The target was a DUF771 domain-containing protein from Lactococcus, possibly a single domain of it.

Target sequence: MEQQMLTAQVTLVIPEDKVLIDKVEYQELKKSHLVTIDSMQEFCSYAGWSPDTMTKILLKPSIRNSIDIERNEEGWAYYGLGQGNHWWFLAEQAMDFIKNDLKKYIGK

Starting nanobody, numbered sequentially rather than by an antibody scheme: QVQLQESGGGLVQAGGSLRLSCVASGRTISNDLVVWFRQAPGKERKFVAAIDGSRIFYAESVKGRFTISRDNAKNTVHLQMNSLKPEDTAVYYCHSTSRETSKQYWGKGTQVTVSS

All structures were modeled, so every binding effect described here is a prediction and not a measurement.

The first candidate changed asparagine 31 to aspartate in CDR1 and aspartate 52 to glutamine in CDR2. In silico, its affinity improved greatly over the starting design. Binder position 31 made no steady contact in either form. Position 52 had only grazed target Val35 and Thr36, whereas the longer, neutral glutamine packed against Val35. Removing a charge beside this hydrophobic residue may have helped, although the mutations were not tested separately. Despite losing the salt bridge from binder Arg45 to target Glu73, the candidate became the current lead.

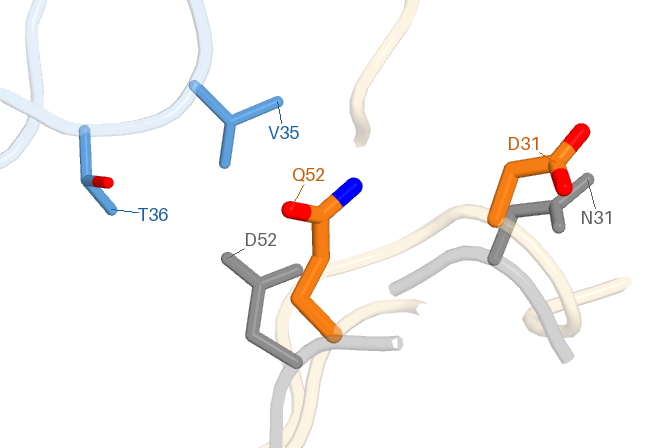
Aspartate 52 to glutamine and asparagine 31 to aspartate are shown with target Val35 and Thr36, with old side chains gray, new ones orange and target residues blue. These views use one predicted model apiece and draw its polar contacts as dashes; the text goes by what most predictions agree on, which may be fewer bonds.

The next candidate combined valine 35 to threonine, arginine 55 to lysine, phenylalanine 57 to tyrosine and serine 102 to arginine. Its complex was likely far looser than the current lead's. In CDR2, Lys55 kept the salt bridge to target Asp38 but lost the hydrogen bond to Thr36. In CDR3, Ser102 had hydrogen-bonded to target Glu92 and, through its backbone, to Gln93; arginine reached instead to the backbone of target Ser32 and Leu34. Binder Trp106 also lost its hold on target Glu73, and new contacts from binder Tyr57 apparently did not compensate.

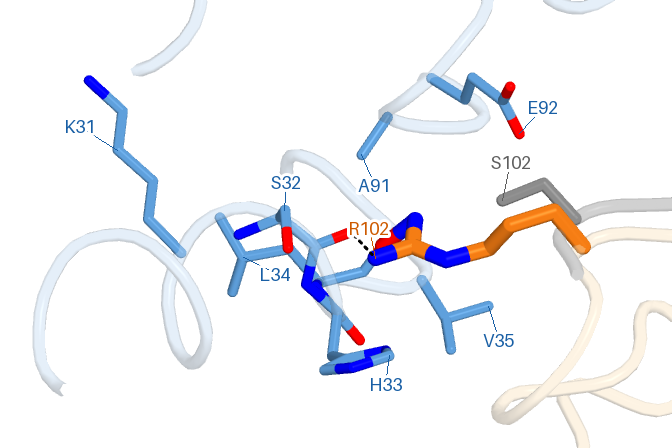
Serine 102 to arginine is shown with target Lys31 through Val35, Ala91 and Glu92.

Histidine 95 to alanine was tried alone, at the base of CDR3. Computationally, this binder bound much less favorably than the current lead, and no reliable pose emerged. The histidine had only brushed target Ile69 and Tyr78, so direct contacts did not explain the size of the loss. Its ring may have filled space or supported the loop.

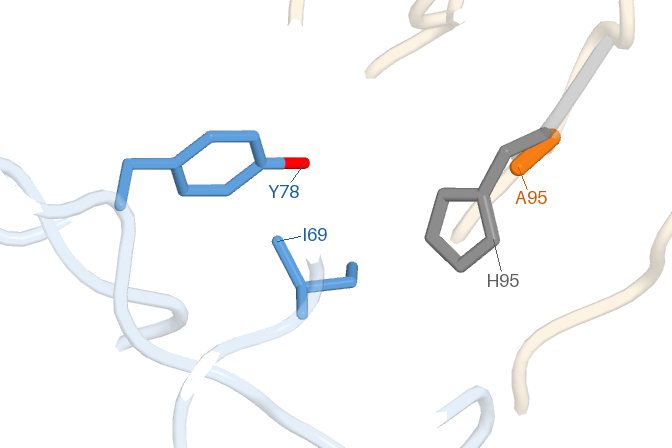
Histidine 95 to alanine, laid onto the earlier pose, is shown with target Ile69 and Tyr78.

Serine 102 to arginine was then tested by itself. Predicted affinity declined sharply, and the binder could not be placed with confidence. Although neighboring target Glu92 was acidic, a positive charge brought no benefit. The site probably suited a compact residue lying close against target Glu92 and Gln93.

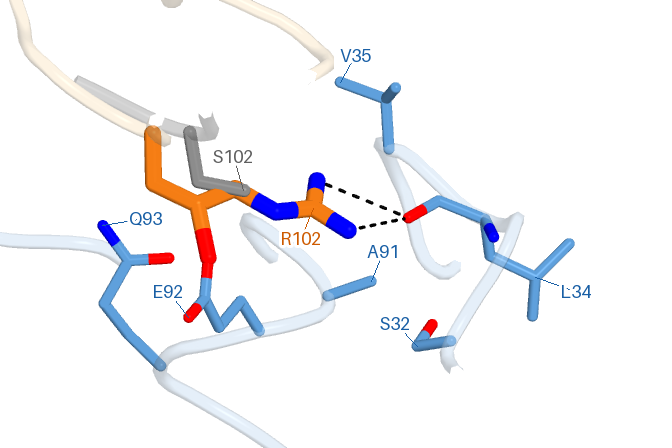
Serine 102 to arginine is shown with target Ser32, Leu34, Val35, Ala91, Glu92 and Gln93.

Another candidate carried arginine 55 to tyrosine, alanine 59 to proline, threonine 97 to serine and glutamate 100 to serine. The modeled complex was much looser than the current lead's and adopted a different pose. Binder Tyr55 lay against target His86, without arginine's bonds to Thr36 and Asp38. Binder position 97, in CDR3, left target Leu90 and hydrogen-bonded to Asp38. Losing the charged anchor at 55 may have allowed this rearrangement.

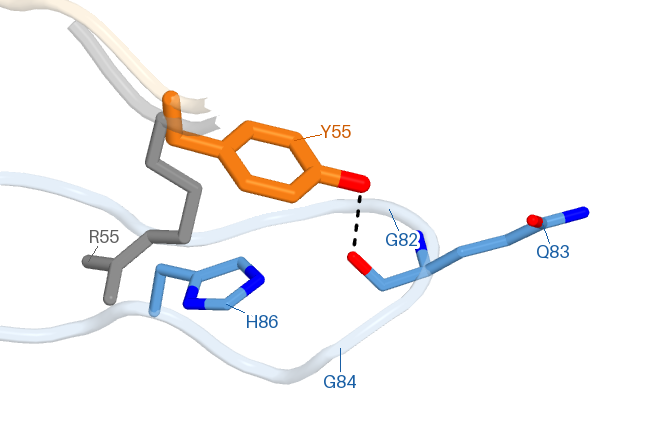
Arginine 55 to tyrosine is shown with target Gly82, Gln83, Gly84 and His86, the old binder laid onto the new pose.

Leucine 33 to phenylalanine, histidine 95 to leucine, serine 102 to aspartate and glutamine 104 to serine came next. This binder was computed to bind far less favorably than the current lead and had no dependable pose. In the lead, Leu33 of CDR1 packed on target Val35 and Trp88, while Gln104 of CDR3 touched target Leu90 and bonded to the Gly75 backbone. Serine may have been too short for that role, and binder Asp102 may have repelled target Glu92.

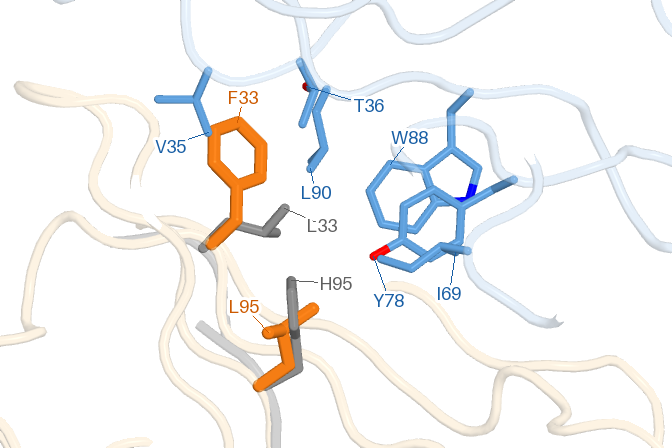
Leucine 33 to phenylalanine and histidine 95 to leucine, laid onto the earlier pose, are shown with target Val35, Thr36, Ile69, Tyr78, Trp88 and Leu90.

The following candidate joined leucine 33 to arginine, alanine 50 to glycine, phenylalanine 57 to isoleucine and serine 102 to asparagine. In silico, affinity fell far below the current lead's, with no trustworthy placement. Binder Leu33 and, in CDR2, Ala50 had both packed on target Trp88. Adding charge at one and removing the side chain at the other plausibly weakened this nonpolar patch.

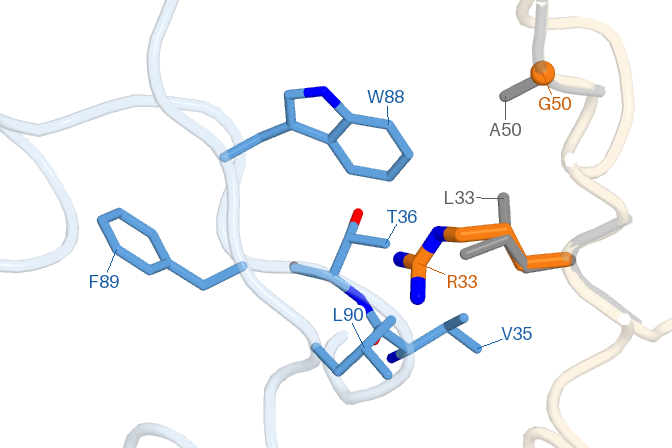
Leucine 33 to arginine and alanine 50 to glycine, laid onto the earlier pose, are shown with target Val35, Thr36, Trp88, Phe89 and Leu90.

Leucine 33 to isoleucine was paired with phenylalanine 57 to tryptophan, threonine 97 to phenylalanine and arginine 99 to asparagine. The complex was likely much looser than the current lead's, and its geometry was uncertain. Binder Thr97 had rested on target Leu90, and binder Arg99 on target Val35. A bulky ring might have crowded the first contact and a short amide fallen short of the second.

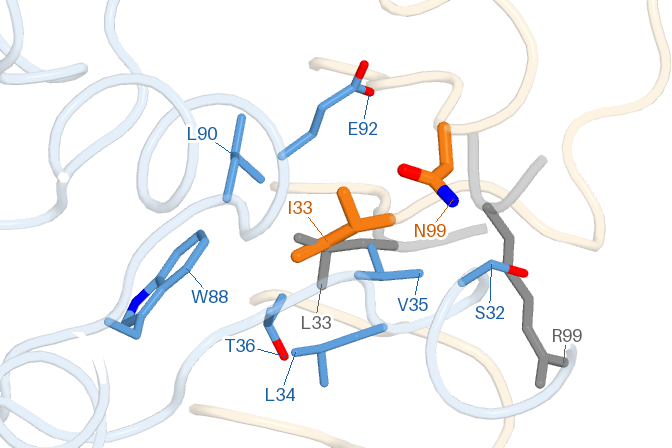
Leucine 33 to isoleucine and arginine 99 to asparagine are shown with target Ser32, Leu34, Val35, Thr36, Trp88, Leu90 and Glu92.

Two CDR3 mutations followed, glutamate 100 to valine and serine 102 to proline. Computationally, binding was far less favorable than the current lead's, without a credible pose. Binder Glu100 had made no steady contact, while proline lacked the hydroxyl that Ser102 offered target Glu92. Either mutation could also have altered the loop's shape.

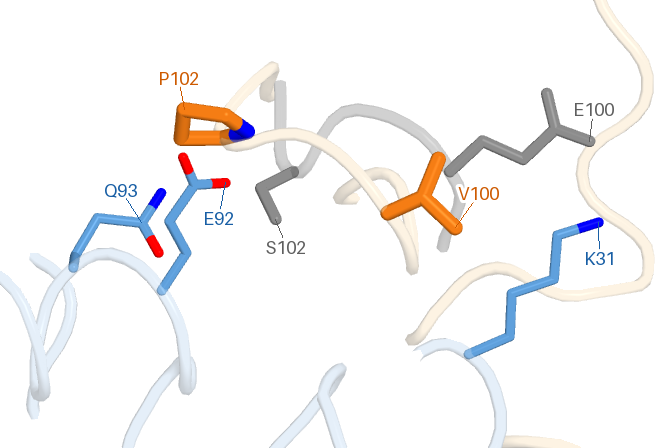
Serine 102 to proline and glutamate 100 to valine, laid onto the earlier pose, are shown with target Lys31, Glu92 and Gln93.

A further candidate combined leucine 33 to arginine, threonine 97 to leucine, arginine 99 to threonine and serine 102 to proline. Its predicted affinity dropped steeply from the current lead's, and no pose was convincing. All four original residues had touched the target, together covering its Val35, Trp88, Leu90, Glu92 and Gln93, so no single cause could be identified.

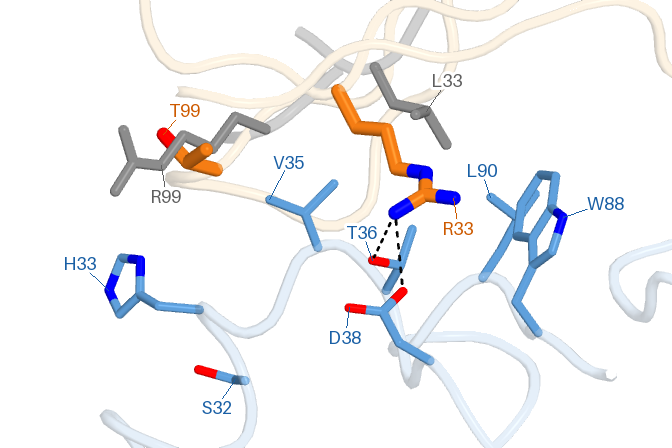
Leucine 33 to arginine and arginine 99 to threonine are shown with target Ser32, His33, Val35, Thr36, Asp38, Trp88 and Leu90.

Leucine 33 to isoleucine, phenylalanine 57 to tyrosine, histidine 95 to tyrosine and arginine 99 to lysine were introduced together. The complex was expected to be far looser than the current lead's. Each new side chain touched the target, including binder Tyr95 on target Ile69. In the framework, however, Phe37 lost target Tyr78 and Glu44 lost its salt bridge to target Arg71. The larger ring at 95 may have disturbed this neighboring surface.

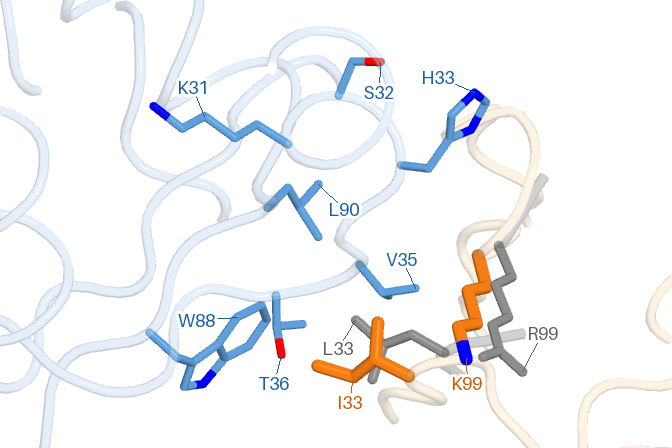
Leucine 33 to isoleucine and arginine 99 to lysine are shown with target Lys31, Ser32, His33, Val35, Thr36, Trp88 and Leu90.

Phenylalanine 57 to tyrosine was then examined alone. Computationally, it bound unfavorably compared with the current lead. The phenylalanine had made no steady contact, whereas tyrosine hydrogen-bonded to target Asp38 and packed on His86. These gains did not explain the decline, though stripping water from the hydroxyl and carboxylate may have cost more than the bond returned.

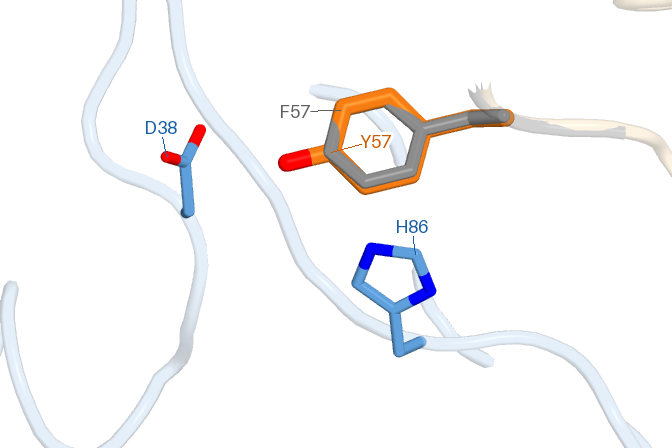
Phenylalanine 57 to tyrosine is shown with target Asp38 and His86.

The next candidate carried valine 35 to alanine, phenylalanine 57 to tyrosine, arginine 99 to leucine and glutamate 100 to aspartate. In silico, affinity declined relative to the current lead. Binder Tyr57 bonded to target Thr36 and Asp38, and binder Leu99 still packed on target Val35. Binder Ala35 lost the faint contact with target Tyr78 and Trp88, while binder Leu33 and Gln104 lost target Val35 and Leu90, respectively. Added polar bonds seemed a poor exchange for nonpolar packing.

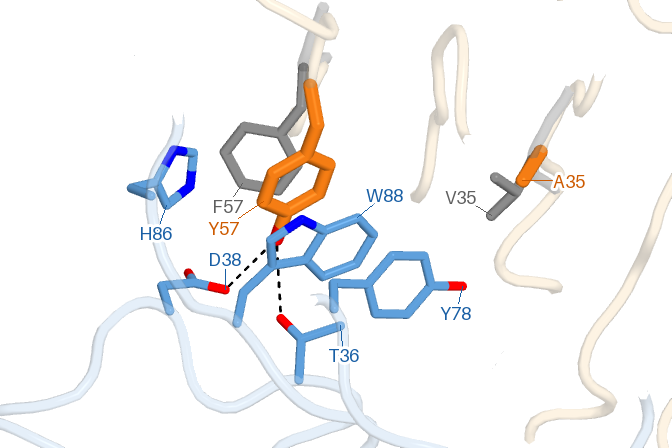
Phenylalanine 57 to tyrosine and valine 35 to alanine are shown with target Thr36, Asp38, Tyr78, His86 and Trp88.

Threonine 28 to serine, valine 34 to methionine, phenylalanine 57 to leucine and arginine 99 to lysine formed another candidate. Its complex was likely tighter than the current lead's. The two CDR1 positions made no steady contact before or after. Binder Leu57 packed on target His86 and Trp88 without introducing a polar group, and binder Lys99 kept target Val35 while adding a hydrogen bond to the Lys31 backbone. Either could have contributed, and all four mutations were carried forward in the new lead.

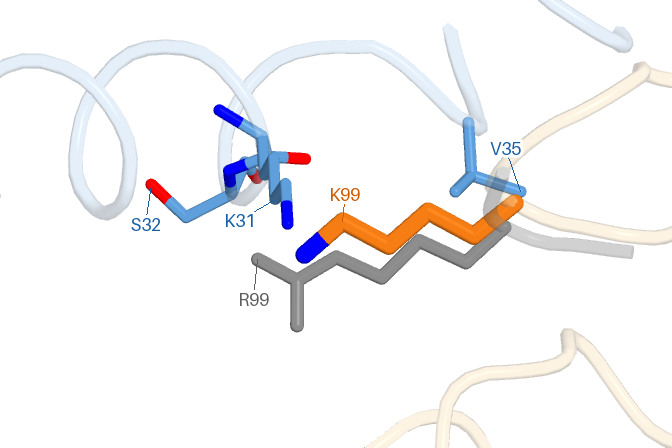
Arginine 99 to lysine is shown with target Lys31, Ser32 and Val35.

Valine 35 to histidine, arginine 55 to serine, leucine 57 to histidine and serine 102 to valine followed. This binder was computed to bind far less favorably than the current lead. The pose shifted, and although binder His35 reached target Trp88, binder positions 55, 57 and 102 lost all steady contact. Giving up the anchors at target Asp38 and Glu92 together probably contributed.

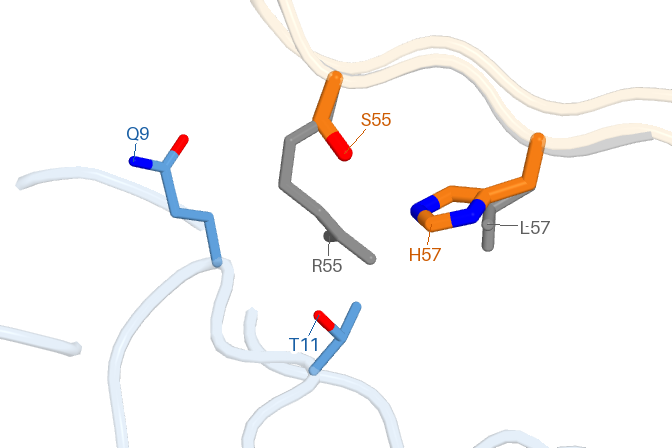
Leucine 57 to histidine and arginine 55 to serine are shown with target Gln9 and Thr11, the old binder laid onto the new pose.

Alanine 50 to tryptophan was tested alone. In silico, affinity improved over the current lead. Alanine had touched only target Trp88, whereas the indole packed on both Trp88 and Asp38, suggesting that it filled available space. Binder Gln52 gained hydrogen bonds to target Thr36 and the Val35 backbone, and binder Glu60 a backbone bond to target Asn85. Although binder Leu33 and Phe37 lost contact with target Trp88 and Tyr78, respectively, this candidate became the current lead.

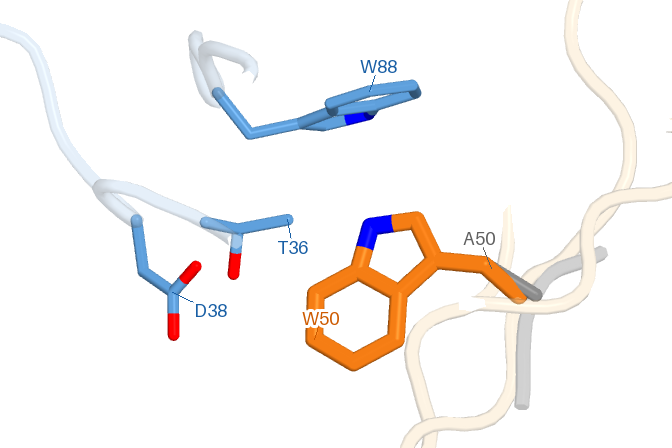
Alanine 50 to tryptophan is shown with target Thr36, Asp38 and Trp88.

Tryptophan 50 to leucine was combined with alanine 59 to leucine, glutamate 100 to threonine and serine 102 to proline. The complex was likely looser than the current lead's. Binder Leu50 kept target Trp88 but not Asp38, and binder Gln52 lost both hydrogen bonds, consistent with the indole having supported them. Binder Pro102 preserved the contacts with target Glu92 and Gln93, so proline could be accommodated there in this background.

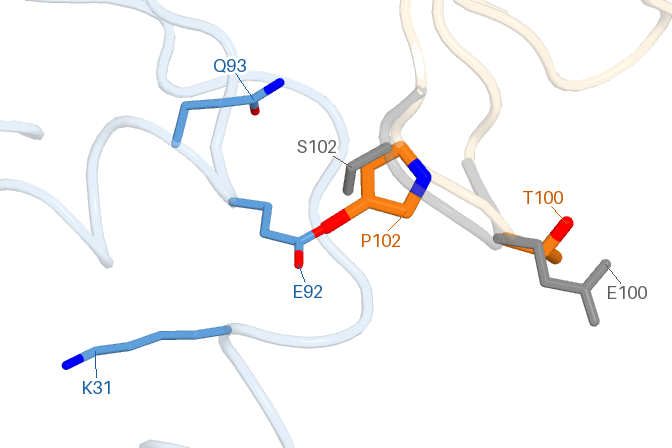
Serine 102 to proline and glutamate 100 to threonine are shown with target Lys31, Glu92 and Gln93.

Aspartate 31 to histidine, leucine 33 to proline, leucine 57 to glutamate and lysine 99 to arginine were tried together. Computationally, binding was much less favorable than the current lead's. Binder Pro33 retained target Val35 and Thr36, but binder Glu57 lost target Trp88 and may have been repelled by Asp38. Binder Arg99 kept its packing but lacked the hydrogen bond that lysine had by then formed with the target His33 backbone.

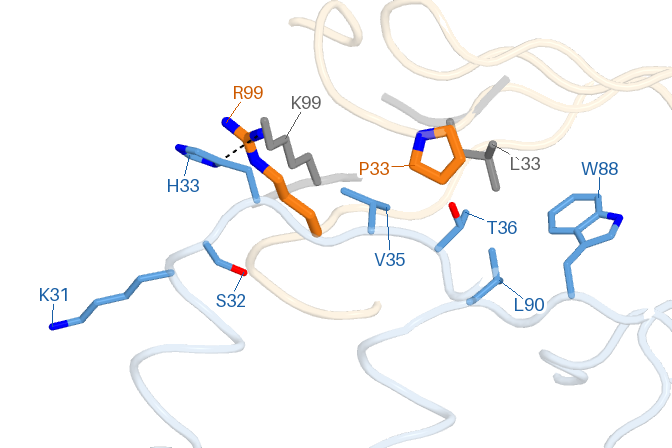
Lysine 99 to arginine and leucine 33 to proline are shown with target Lys31, Ser32, His33, Val35, Thr36, Trp88 and Leu90.

The best design overall was therefore the candidate that introduced Trp50, which also carried Ser28, Asp31, Met34, Gln52, Leu57 and Lys99. It was predicted to bind far better than the starting nanobody, with a confidently modeled interface.

Final sequence: QVQLQESGGGLVQAGGSLRLSCVASGRSISDDLMVWFRQAPGKERKFVAWIQGSRILYAESVKGRFTISRDNAKNTVHLQMNSLKPEDTAVYYCHSTSKETSKQYWGKGTQVTVSS

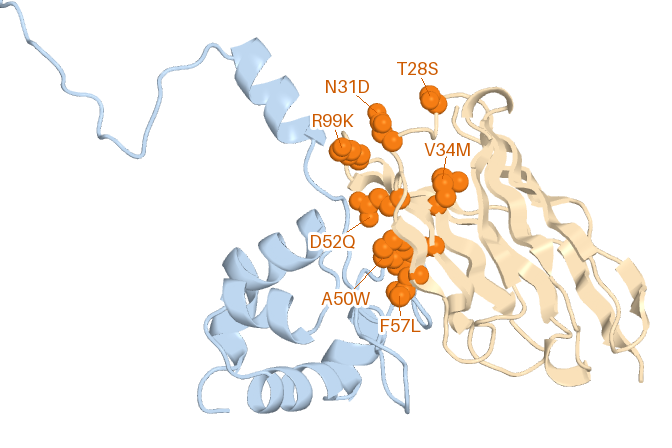
The whole final complex is shown with the target pale blue, the binder pale orange and side chains that differ from the start as orange spheres.

The predictions favored a binder that covered target Trp88 with nonpolar side chains: Phe47, a large aromatic at 50 and leucine at 57. Beside this patch, they favored Leu33 and a neutral Gln52 against target Val35 and Thr36, with Arg55 pairing with target Asp38. In CDR3, the preferred residues were His95, a small Thr97 and Gln104 on target Leu90, Lys99 reaching the target backbone near His33, and a compact Ser102 beside target Glu92 and Gln93. Framework Phe37, Glu44, Arg45 and Trp106, never mutated, held the target loop from Ile69 to Glu73.

Single mutations argued against alanine at binder position 95, arginine at 102 and tyrosine at 57. Combined mutations suggested, less firmly, avoiding charge at 33 or 57, bulk at 97 and loss of Arg55. Additional hydrogen bonds alone did not ensure better predicted binding.